Designing a minibinder against a methylated-DNA-[protein]-cysteine S-methyltransferase DNA binding domain-containing protein from leotiomyceta

Target sequence: MPRSDEAEWWFNAVYAAVQEIPRGKVTSYGHIARLLGQPQRPRQVGVCLKHLPSNEPGTSHYYHSDNVPWQRVLNAKGMISHRGPGSAARQAAALRREGVRVDTDAMGEMYVDLARYGWFPDRLPSEEGLTEEDSEDEDGEGEGESESESERVGG

Starting binder: MPLSPEEMLETMLRILKRIAILAVKIYGEVKRRGGPDAERELQAIRDFFRANDAMFFRVEEELRRLRQ

The predicted pose of the binder on its target:
């Protein structure tokens, strides 16, 4: 039954993007959606993470809770979502193991300081590496004159 | 330096992940834009996703085998 083809591909893209969040940093559901070109779908990012399978022997899931850093995704205010009994505490513990401070407000909600730990790039690292490396690590300024040189007429 | 079999497979997985993300972005754009060819284009992208996913699984399986 193909009804879930688009959903399955969305799940995999979300997991791949979440894998690019650096250790010790967090981002929001909305930002992941934005990085995937789907800024209107932050809730669907949350659904993907809610359904992330456990890493169990005998399963063939490539993406699972041991290799997708689900703990690094919070809401836009830096608050930890409640996805079931004990889930917020497990997320907080996972973040603390990475050196991310998780505080509790007067209402008992757990949160992270996005000014300190937030990660909000314009593009995924896997999408930027080629461009940044080409233009900046060498003397970049010579590249600014690329309109000048060889004329790139390699053909 | 020649690529080892492990390095080749790791590179293939990285490429397949990037392609999957790009395909998601293109699928959404085609769907939003519409037009007379939209359904044909969407179907081609869906067929591509299936092929990409099958290749991903096969490469991942072989990589696991090499690392045991």
């Amino acid at each position: 039954m193909p009804r879930s083809d688009e959903a399955e591909w969305w799940f995999n893209a979300v997991y791949a993007a979440v894998q690019e969040i650096p250790r010790g940093k967090v981002t929001s559901y909305g930002h992941i959606a934005r990085l995937l070109g789907q800024p209107q779908r932050p809730r669907q990012v949350g659904v993907c993470l809610k359904h992330l399978p456990s890493n169990e022997p005998g399963t063939s899931h490539y993406y699972h809770s041991d290799n997708v850093p689900w703990q690094r995704v919070l809401n836009a205010k830096g608050m930890i979502s409640h996805r079931g009994p004990g889930s917020a505490a497990r997320q907080a513990a996972a973040l603390r193991r990475e050196g991310v401070r998780v505080d509790t407000d007067a209402m008992g909600e757990m949160y992270v300081d996005l000014a300190r730990y937030g990660w909000f790039p314009d593009r995924l690292p896997s999408e930027e590496g080629l461009t940044e490396e080409d233009s900046e690590d060498e003397d970049g300024e010579g590249e600014g004159e690329s309109e000048s040189e060889s004329e790139r007429v390699g053909g | 330096m020649p690529l080892s079999p492990e390095e080749m497979l790791e590179t293939m997985l990285r490429i397949l992940k990037r392609i999957a993300i790009l395909a998601v972005k293109i699928y959404g754009e085609v769907k939003r834009r519409g037009g007379p060819d939209a359904e044909r284009e969407l179907q081609a992208i869906r067929d591509f996703f299936r092929a990409n996913d099958a290749m991903f699984f096969r490469v991942e399986e072989e990589l696991r085998r090499l690392r045991q």

All structures and binding outcomes here were estimated by computation, and none was measured.

Mutant 1. The edit L13W was predicted to fall far short of the incumbent, the best design so far, which at this point was the starting binder. Leu13, on the binder's first helix, had only grazed target Tyr62. With tryptophan there, the complex could not be modelled reliably. The large indole ring may have lacked room, but no new contacts were available to confirm this.

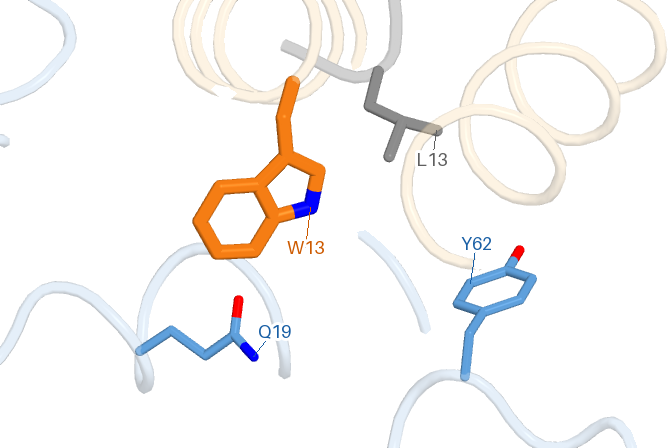
Close-up of L13W near target Gln19 and Tyr62, with the old side chain in gray, the new one in orange and target residues in blue. Each close-up shows one of several predicted models, with close polar atoms joined by dashes; some don't hold up in repeat predictions, and the text doesn't count them.

Mutant 2. Together, R46K and F56W seemed to hurt predicted binding severely. Both positions lay on the binder's second helix, where Arg46 had rested against target Trp9 and Phe56 against target Tyr62. The mutant had no dependable bound structure. Although both edits looked conservative, lysine lacks arginine's flat guanidinium group and tryptophan is bulkier than phenylalanine, so either might have spoiled a fit against an aromatic ring.

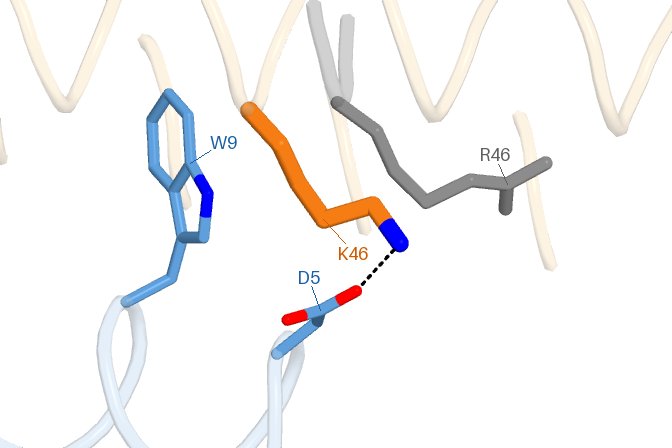
The R46K edit beside target Asp5 and Trp9.

Mutant 3. The K17L variant was expected to associate with the target much less readily than the incumbent. Lys17, on the binder's first helix, had hydrogen-bonded to target Gln19 and Tyr62 while lying against Tyr62 and Tyr63. The mutant's placement was uncertain. Leucine offers hydrocarbon surface but cannot donate a side-chain hydrogen bond, which suggested that this site needed lysine's reach and polar tip.

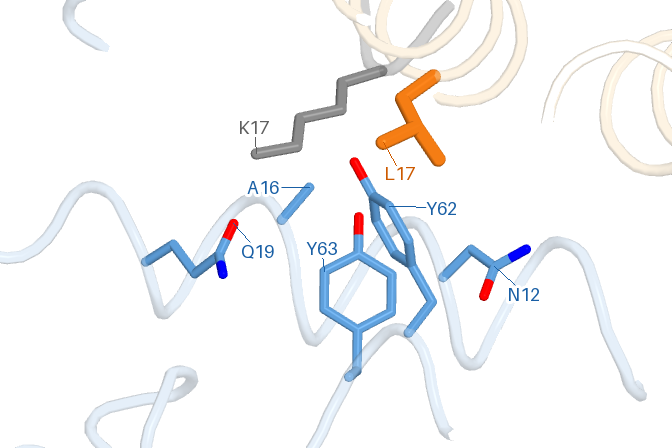
The K17L edit with target Ala16, Gln19, Tyr62 and Tyr63.

Mutant 4. Next to the incumbent, the I21Q variant was predicted to bind far worse. Ile21, one helical turn beyond binder Lys17, had sat on a nonpolar patch formed by target Ala16, Leu36 and Leu124. No trustworthy complex emerged with glutamine. A likely explanation was that its amide had to give up water to enter a site with few polar partners to offer in return.

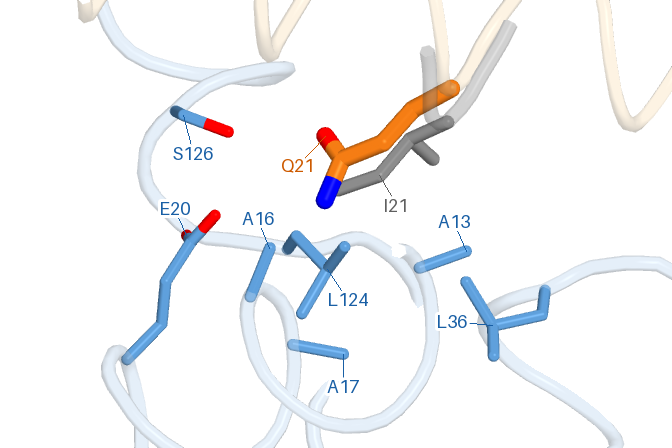
The I21Q variant laid onto the earlier design's pose, near target Ala16, Leu36 and Leu124.

Mutant 5. According to the structural model, F56Y with E60I greatly decreased binding. Binder Phe56 and Glu60, a turn apart on the second helix, had both touched target Tyr62. One edit added a hydroxyl to the ring, and the other replaced an acid with a branched hydrocarbon. The mutant could not be positioned with confidence, and the effects of the edits could not be separated.

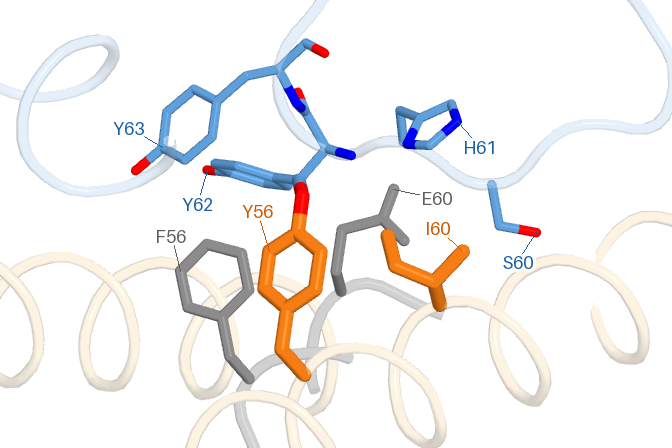
The F56Y and E60I edits alongside target His61, Tyr62 and Tyr63.

Mutant 6. The pair F56I and E60K also underperformed the incumbent by a wide predicted margin, again without a credible complex. This time the binder lost an aromatic ring and reversed a charge beside target Tyr62. Every mutant that had replaced Phe56 had now fared badly, hinting that phenylalanine suited the site, but each had carried a second edit that could have been responsible.

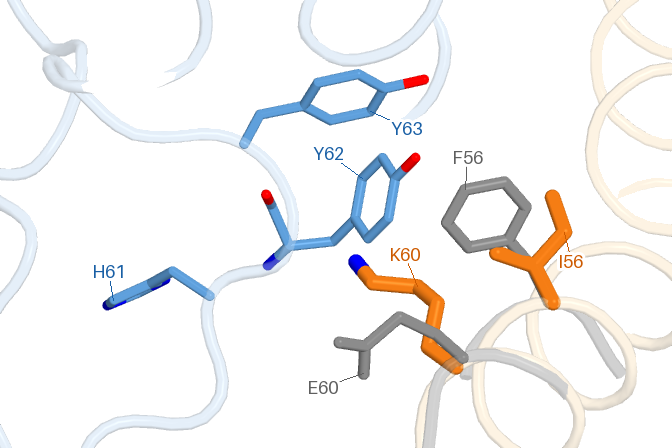
The F56I and E60K variant laid onto the earlier design's pose, near target His61, Tyr62 and Tyr63.

Mutant 7. Y27K appeared to weaken binding in the model. Tyr27, late in the binder's first helix, had made only marginal contact with target Glu6, whereas lysine lay against that residue and formed a salt bridge with it. The added contact did not explain the decline. Exposed ion pairs often contribute little, because both partners already interact well with water.

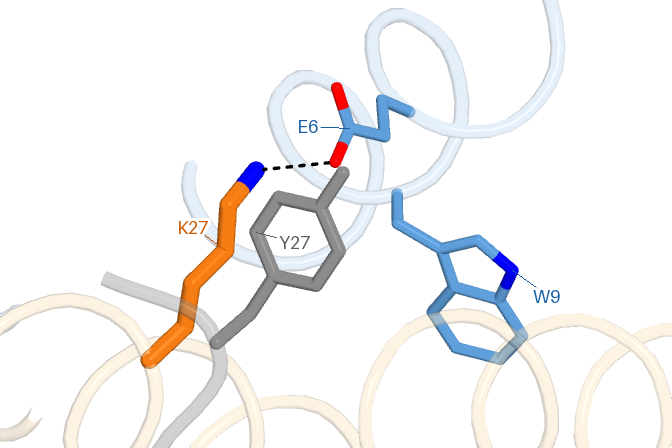
The Y27K edit next to target Glu6 and Trp9.

Mutant 8. The variant carrying R32E and R50F was computed to associate less readily than the incumbent. Binder Arg32, on the first helix, had brushed target Gly37, Gln38 and Gln40, and Arg50, on the second, had formed a salt bridge with target Asp5. Neither replacement kept a lasting contact. Binder Lys17 gained packing on target Ala16, and binder Asp53 a hydrogen bond to target Asn12, evidently without compensating. The lost ion pair was a possible cause, as was making the binder more negative against an acidic target.

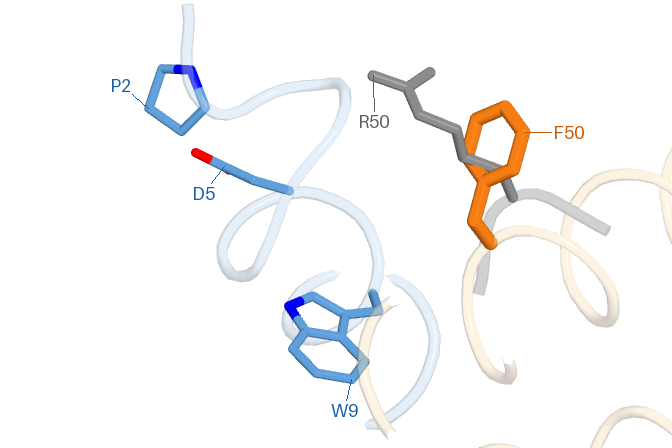
The R50F edit near target Pro2, Asp5 and Trp9.

Mutant 9. Compared with the incumbent, the F49Q variant was predicted to bind better. Phe49, on the binder's second helix, had leaned on target Trp9. Glutamine preserved that contact, and neighbouring binder Arg50 now reached the same ring. Perhaps the slimmer, more flexible side chain let the helix settle around the tryptophan, which apparently did not need an aromatic partner here. F49Q was carried forward in the new incumbent.

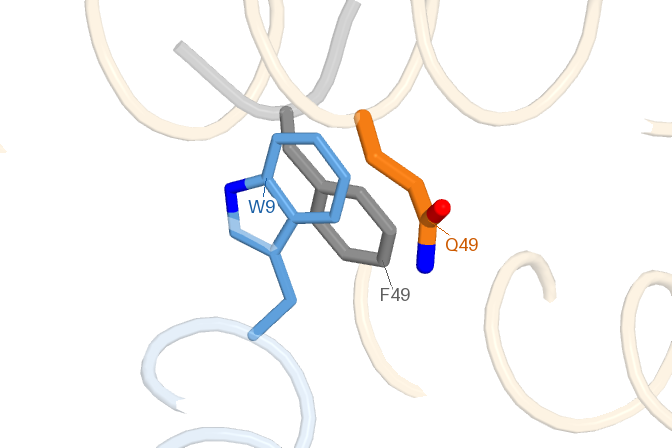
The F49Q edit against target Trp9.

Mutant 10. In the model, E60S increased binding. Serine touched target Tyr62, as glutamate had, and the gains appeared on the binder's other helix: Lys17 met target Ala16, Ile21 met target Ala13, and Tyr27 hydrogen-bonded to target Glu6. A small, neutral residue may have allowed the whole binder to seat more closely. The larger isoleucine and lysine tried earlier were consistent with this, though both had come with edits to Phe56. E60S joined F49Q in the incumbent.

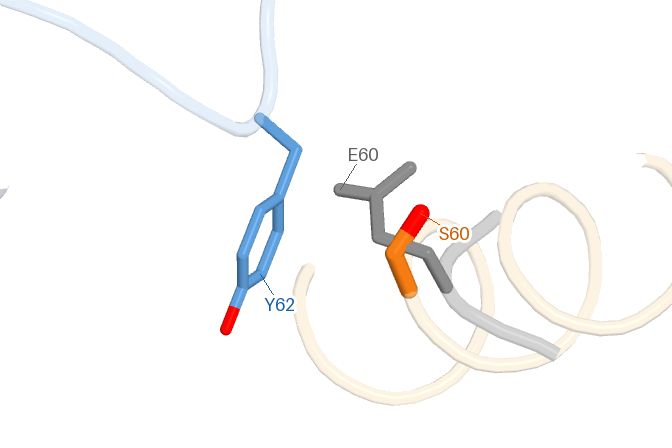
The E60S edit against target Tyr62.

Mutant 11. The combination of K17R and Q49R fell far below the incumbent in predicted binding. Binder Lys17 had contacted target Ala16, Gln19, Tyr62 and Tyr63, and binder Gln49 had rested on target Trp9. With arginine at both positions, no reliable bound arrangement was found. Keeping a positive charge at position 17 was not enough in this pair, but the bulkier guanidinium could have been a poor fit at either site.

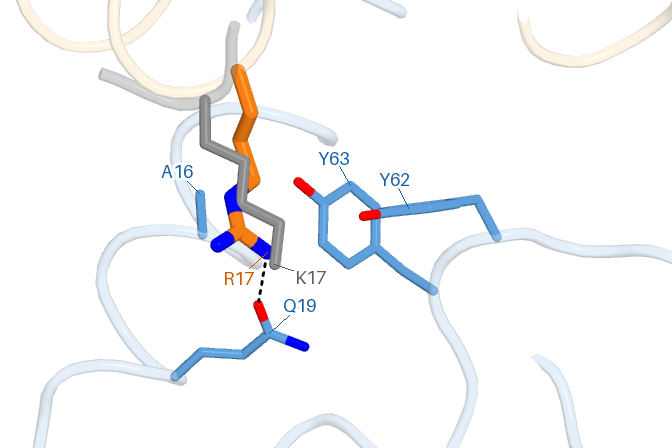
The K17R edit among target Ala16, Gln19, Tyr62 and Tyr63.

Mutant 12. Q49N seemed to do great harm to predicted binding. Asparagine retained glutamine's contact with target Trp9 and added a hydrogen bond to it, and binder Val24 also reached the ring. However, binder Arg50 and Asp53 came away from Trp9, and binder Arg46 stopped packing against target Glu6. The shorter amide may have made its bond at the cost of the surrounding fit. Asparagine also favors helices less than glutamine does.

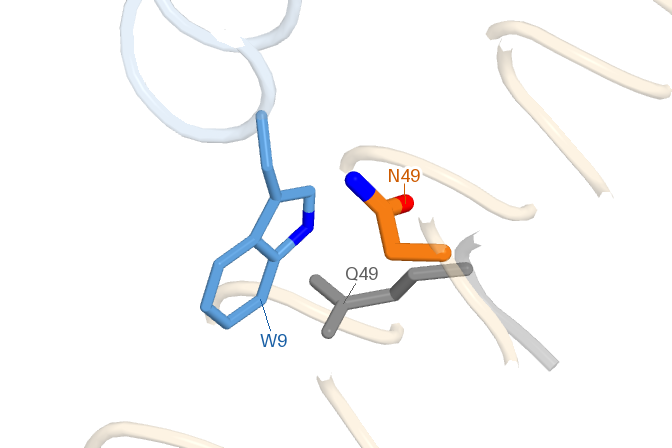
The Q49N edit beside target Trp9.

Mutant 13. With R18Y, the binder was expected to associate less readily than the incumbent. Arg18, on the binder's first helix, had lain against target Ser126 and hydrogen-bonded to its backbone. Tyrosine instead touched target Glu127 and Leu130. This exchange suggested that a long, positive hydrogen-bond donor suited this acidic stretch of the target better than an aromatic ring did.

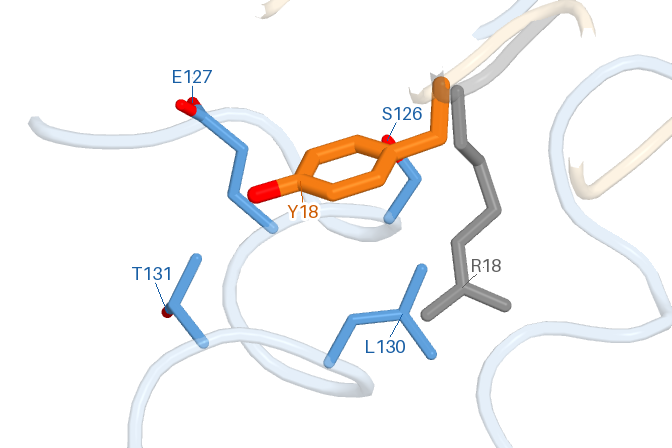
The R18Y edit near target Ser126, Glu127 and Leu130.

Mutant 14. Set against the incumbent, the R46Y variant bound far worse in the prediction. Binder Arg46 had packed against target Glu6 and Trp9 and formed a salt bridge with Glu6. Tyrosine turned to target Asp5, touching it and making a hydrogen bond. Trp9 gained binder Val24 and Tyr27 as partners but lost Arg50 and Asp53, while binder Ile21 left target Ala13. Arginine's ability to engage an acid and a ring at once had probably helped hold this region in register.

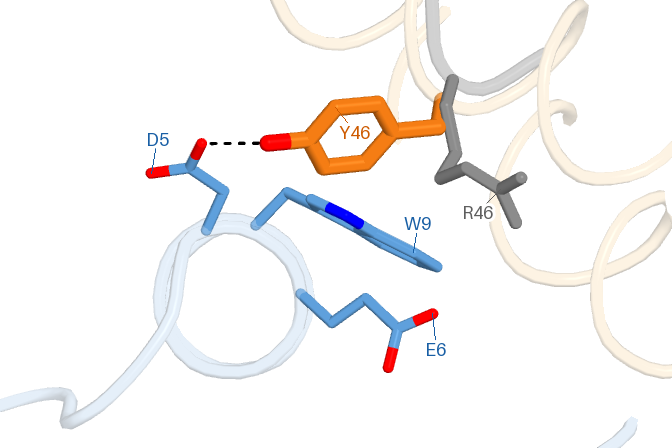
The R46Y edit with target Asp5, Glu6 and Trp9.

Mutant 15. The model indicated that R50M decreased binding. Binder Arg50 had paired with target Asp5 and lain against Trp9, whereas methionine held no persistent contact. The first-helix contacts that had arrived with E60S, to target Ala16, Ala13 and Glu6, also disappeared. Together with the earlier mutant containing R50F, this suggested that a nonpolar side chain could not replace arginine at this acidic edge.

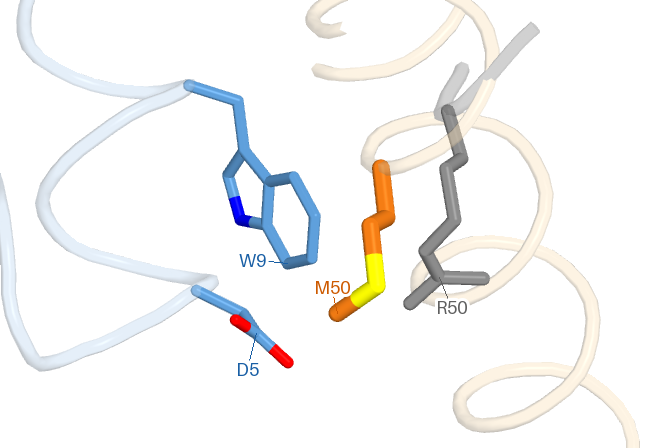
The R50M edit near target Asp5 and Trp9.

Mutant 16. K17S was predicted to underperform the incumbent heavily. Serine formed a hydrogen bond to target Tyr63, but gave up lysine's bonds to Gln19 and Tyr62 and its packing on Ala16 and the tyrosines. Binder Arg50 also lost target Asp5 and Trp9. Leucine had supplied hydrocarbon without polarity, and serine polarity without length, so the site appeared to need both, in a shape that arginine may not have matched.

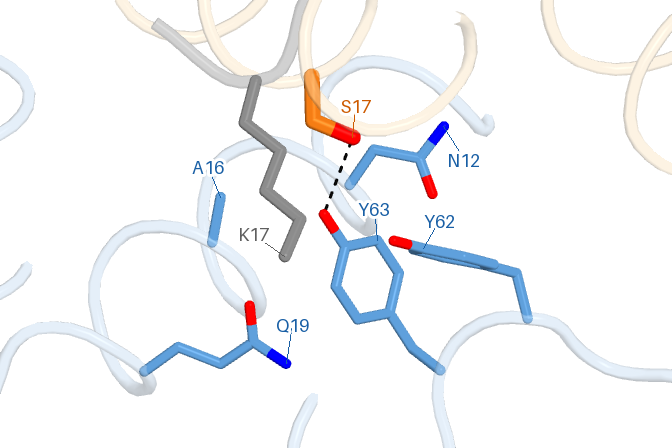
The K17S edit with target Ala16, Gln19, Tyr62 and Tyr63.

Mutant 17. Made together, I21Y and G28S appeared to hurt modelled binding. Binder Tyr21 kept isoleucine's contacts with target Ala16, Ala17, Leu36 and Leu124, traded Ala13 for Glu127, and hydrogen-bonded to Glu20 and the backbone of Ala16 and Ala17. Binder Ser28, like glycine before it, only skimmed target Gln38. Binder Val24 and Tyr27 reached target Trp9, but Leu13 left target Tyr62, and Lys17 exchanged its bonds to Gln19 and Tyr62 for a salt bridge with Glu20. The larger ring may have displaced the lysine, although neither edit was tested alone.

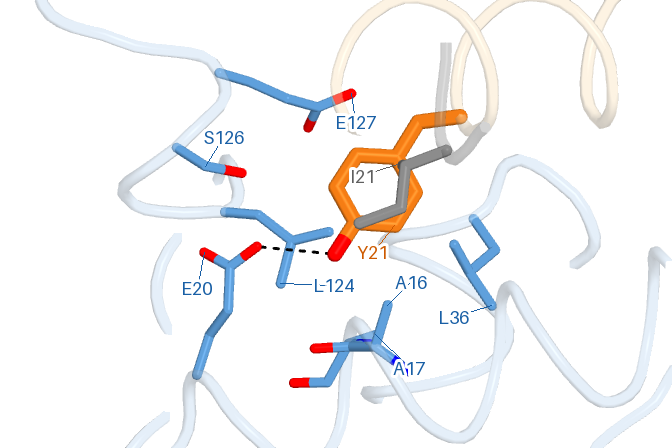
The I21Y edit among target Ala16, Ala17, Glu20, Leu36 and Leu124.

Mutant 18. The variant with V24F and Y27Q was predicted to associate more readily than the incumbent. Binder Val24, on the first helix, had touched target Trp10 and Ala13 and made a backbone hydrogen bond to Gln38. Phenylalanine kept these and extended its packing to Trp9 and Gln38. Binder Gln27 hydrogen-bonded to target Gln38, where tyrosine had bonded to Glu6. Binder Lys25 gained a backbone hydrogen bond with target Leu36, while Ile21 lost target Ala13 and Arg50 lost its salt bridge with target Asp5. Fuller packing by the tryptophans and a new polar partner for Gln38 could each have helped, and both edits were kept.

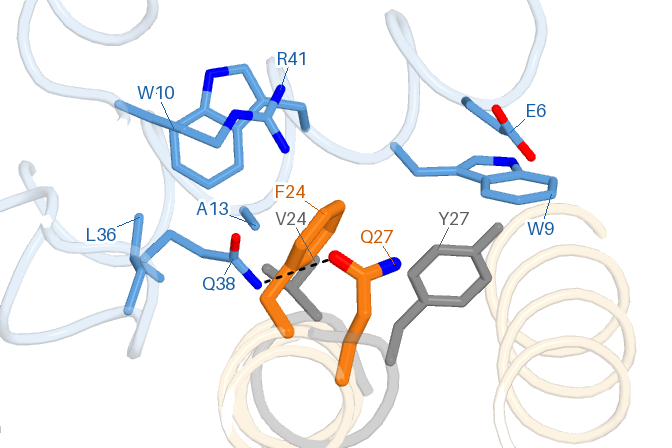
The V24F and Y27Q edits with target Glu6, Trp9, Trp10, Ala13 and Gln38.

The best design overall combined V24F, Y27Q, F49Q and E60S. Its interface was modelled with confidence, and it was predicted to bind far better than the starting binder.

Final binder: MPLSPEEMLETMLRILKRIAILAFKIQGEVKRRGGPDAERELQAIRDFQRANDAMFFRVSEELRRLRQ

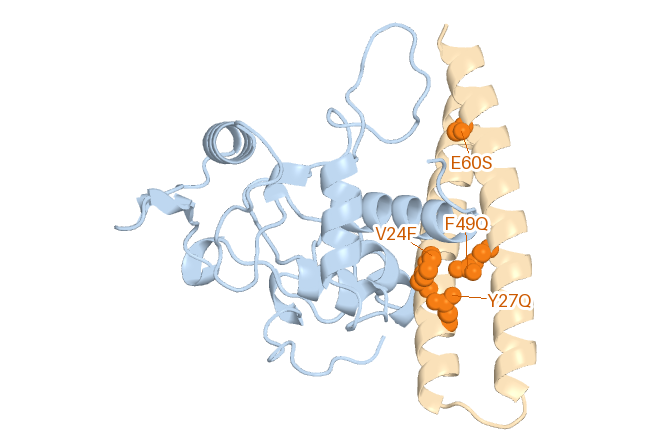
The whole final complex, with the target in pale blue, the binder in pale orange and the side chains that differ from the start as orange spheres.

On the binder's first helix, the predictions favored lysine at position 17, long enough to lie along target Tyr62 and Tyr63 and bond to Gln19 and Tyr62. They favored a compact hydrophobe, isoleucine, at 21 for target Ala16, Ala17, Leu36 and Leu124, and arginine at 18 beside target Ser126. Phenylalanine at 24 and glutamine at 27 were favored as a pair, engaging target Trp9, Trp10, Ala13 and Gln38.

On the second helix, the predictions favored surrounding target Trp9 with Arg46, Gln49, Arg50 and Asp53, with Arg46 also pairing with target Glu6. Near target Tyr62 they preferred a small, neutral serine at 60. Phe56 was worth retaining there, although it was never changed alone.

The predictions argued against tryptophan at 13, leucine or serine at 17, glutamine at 21, lysine at 27, tyrosine at 18 or 46, asparagine at 49 and nonpolar residues at 50. They gave little reward for a new hydrogen bond or salt bridge that came at the expense of the existing fit around target Trp9 or Tyr62.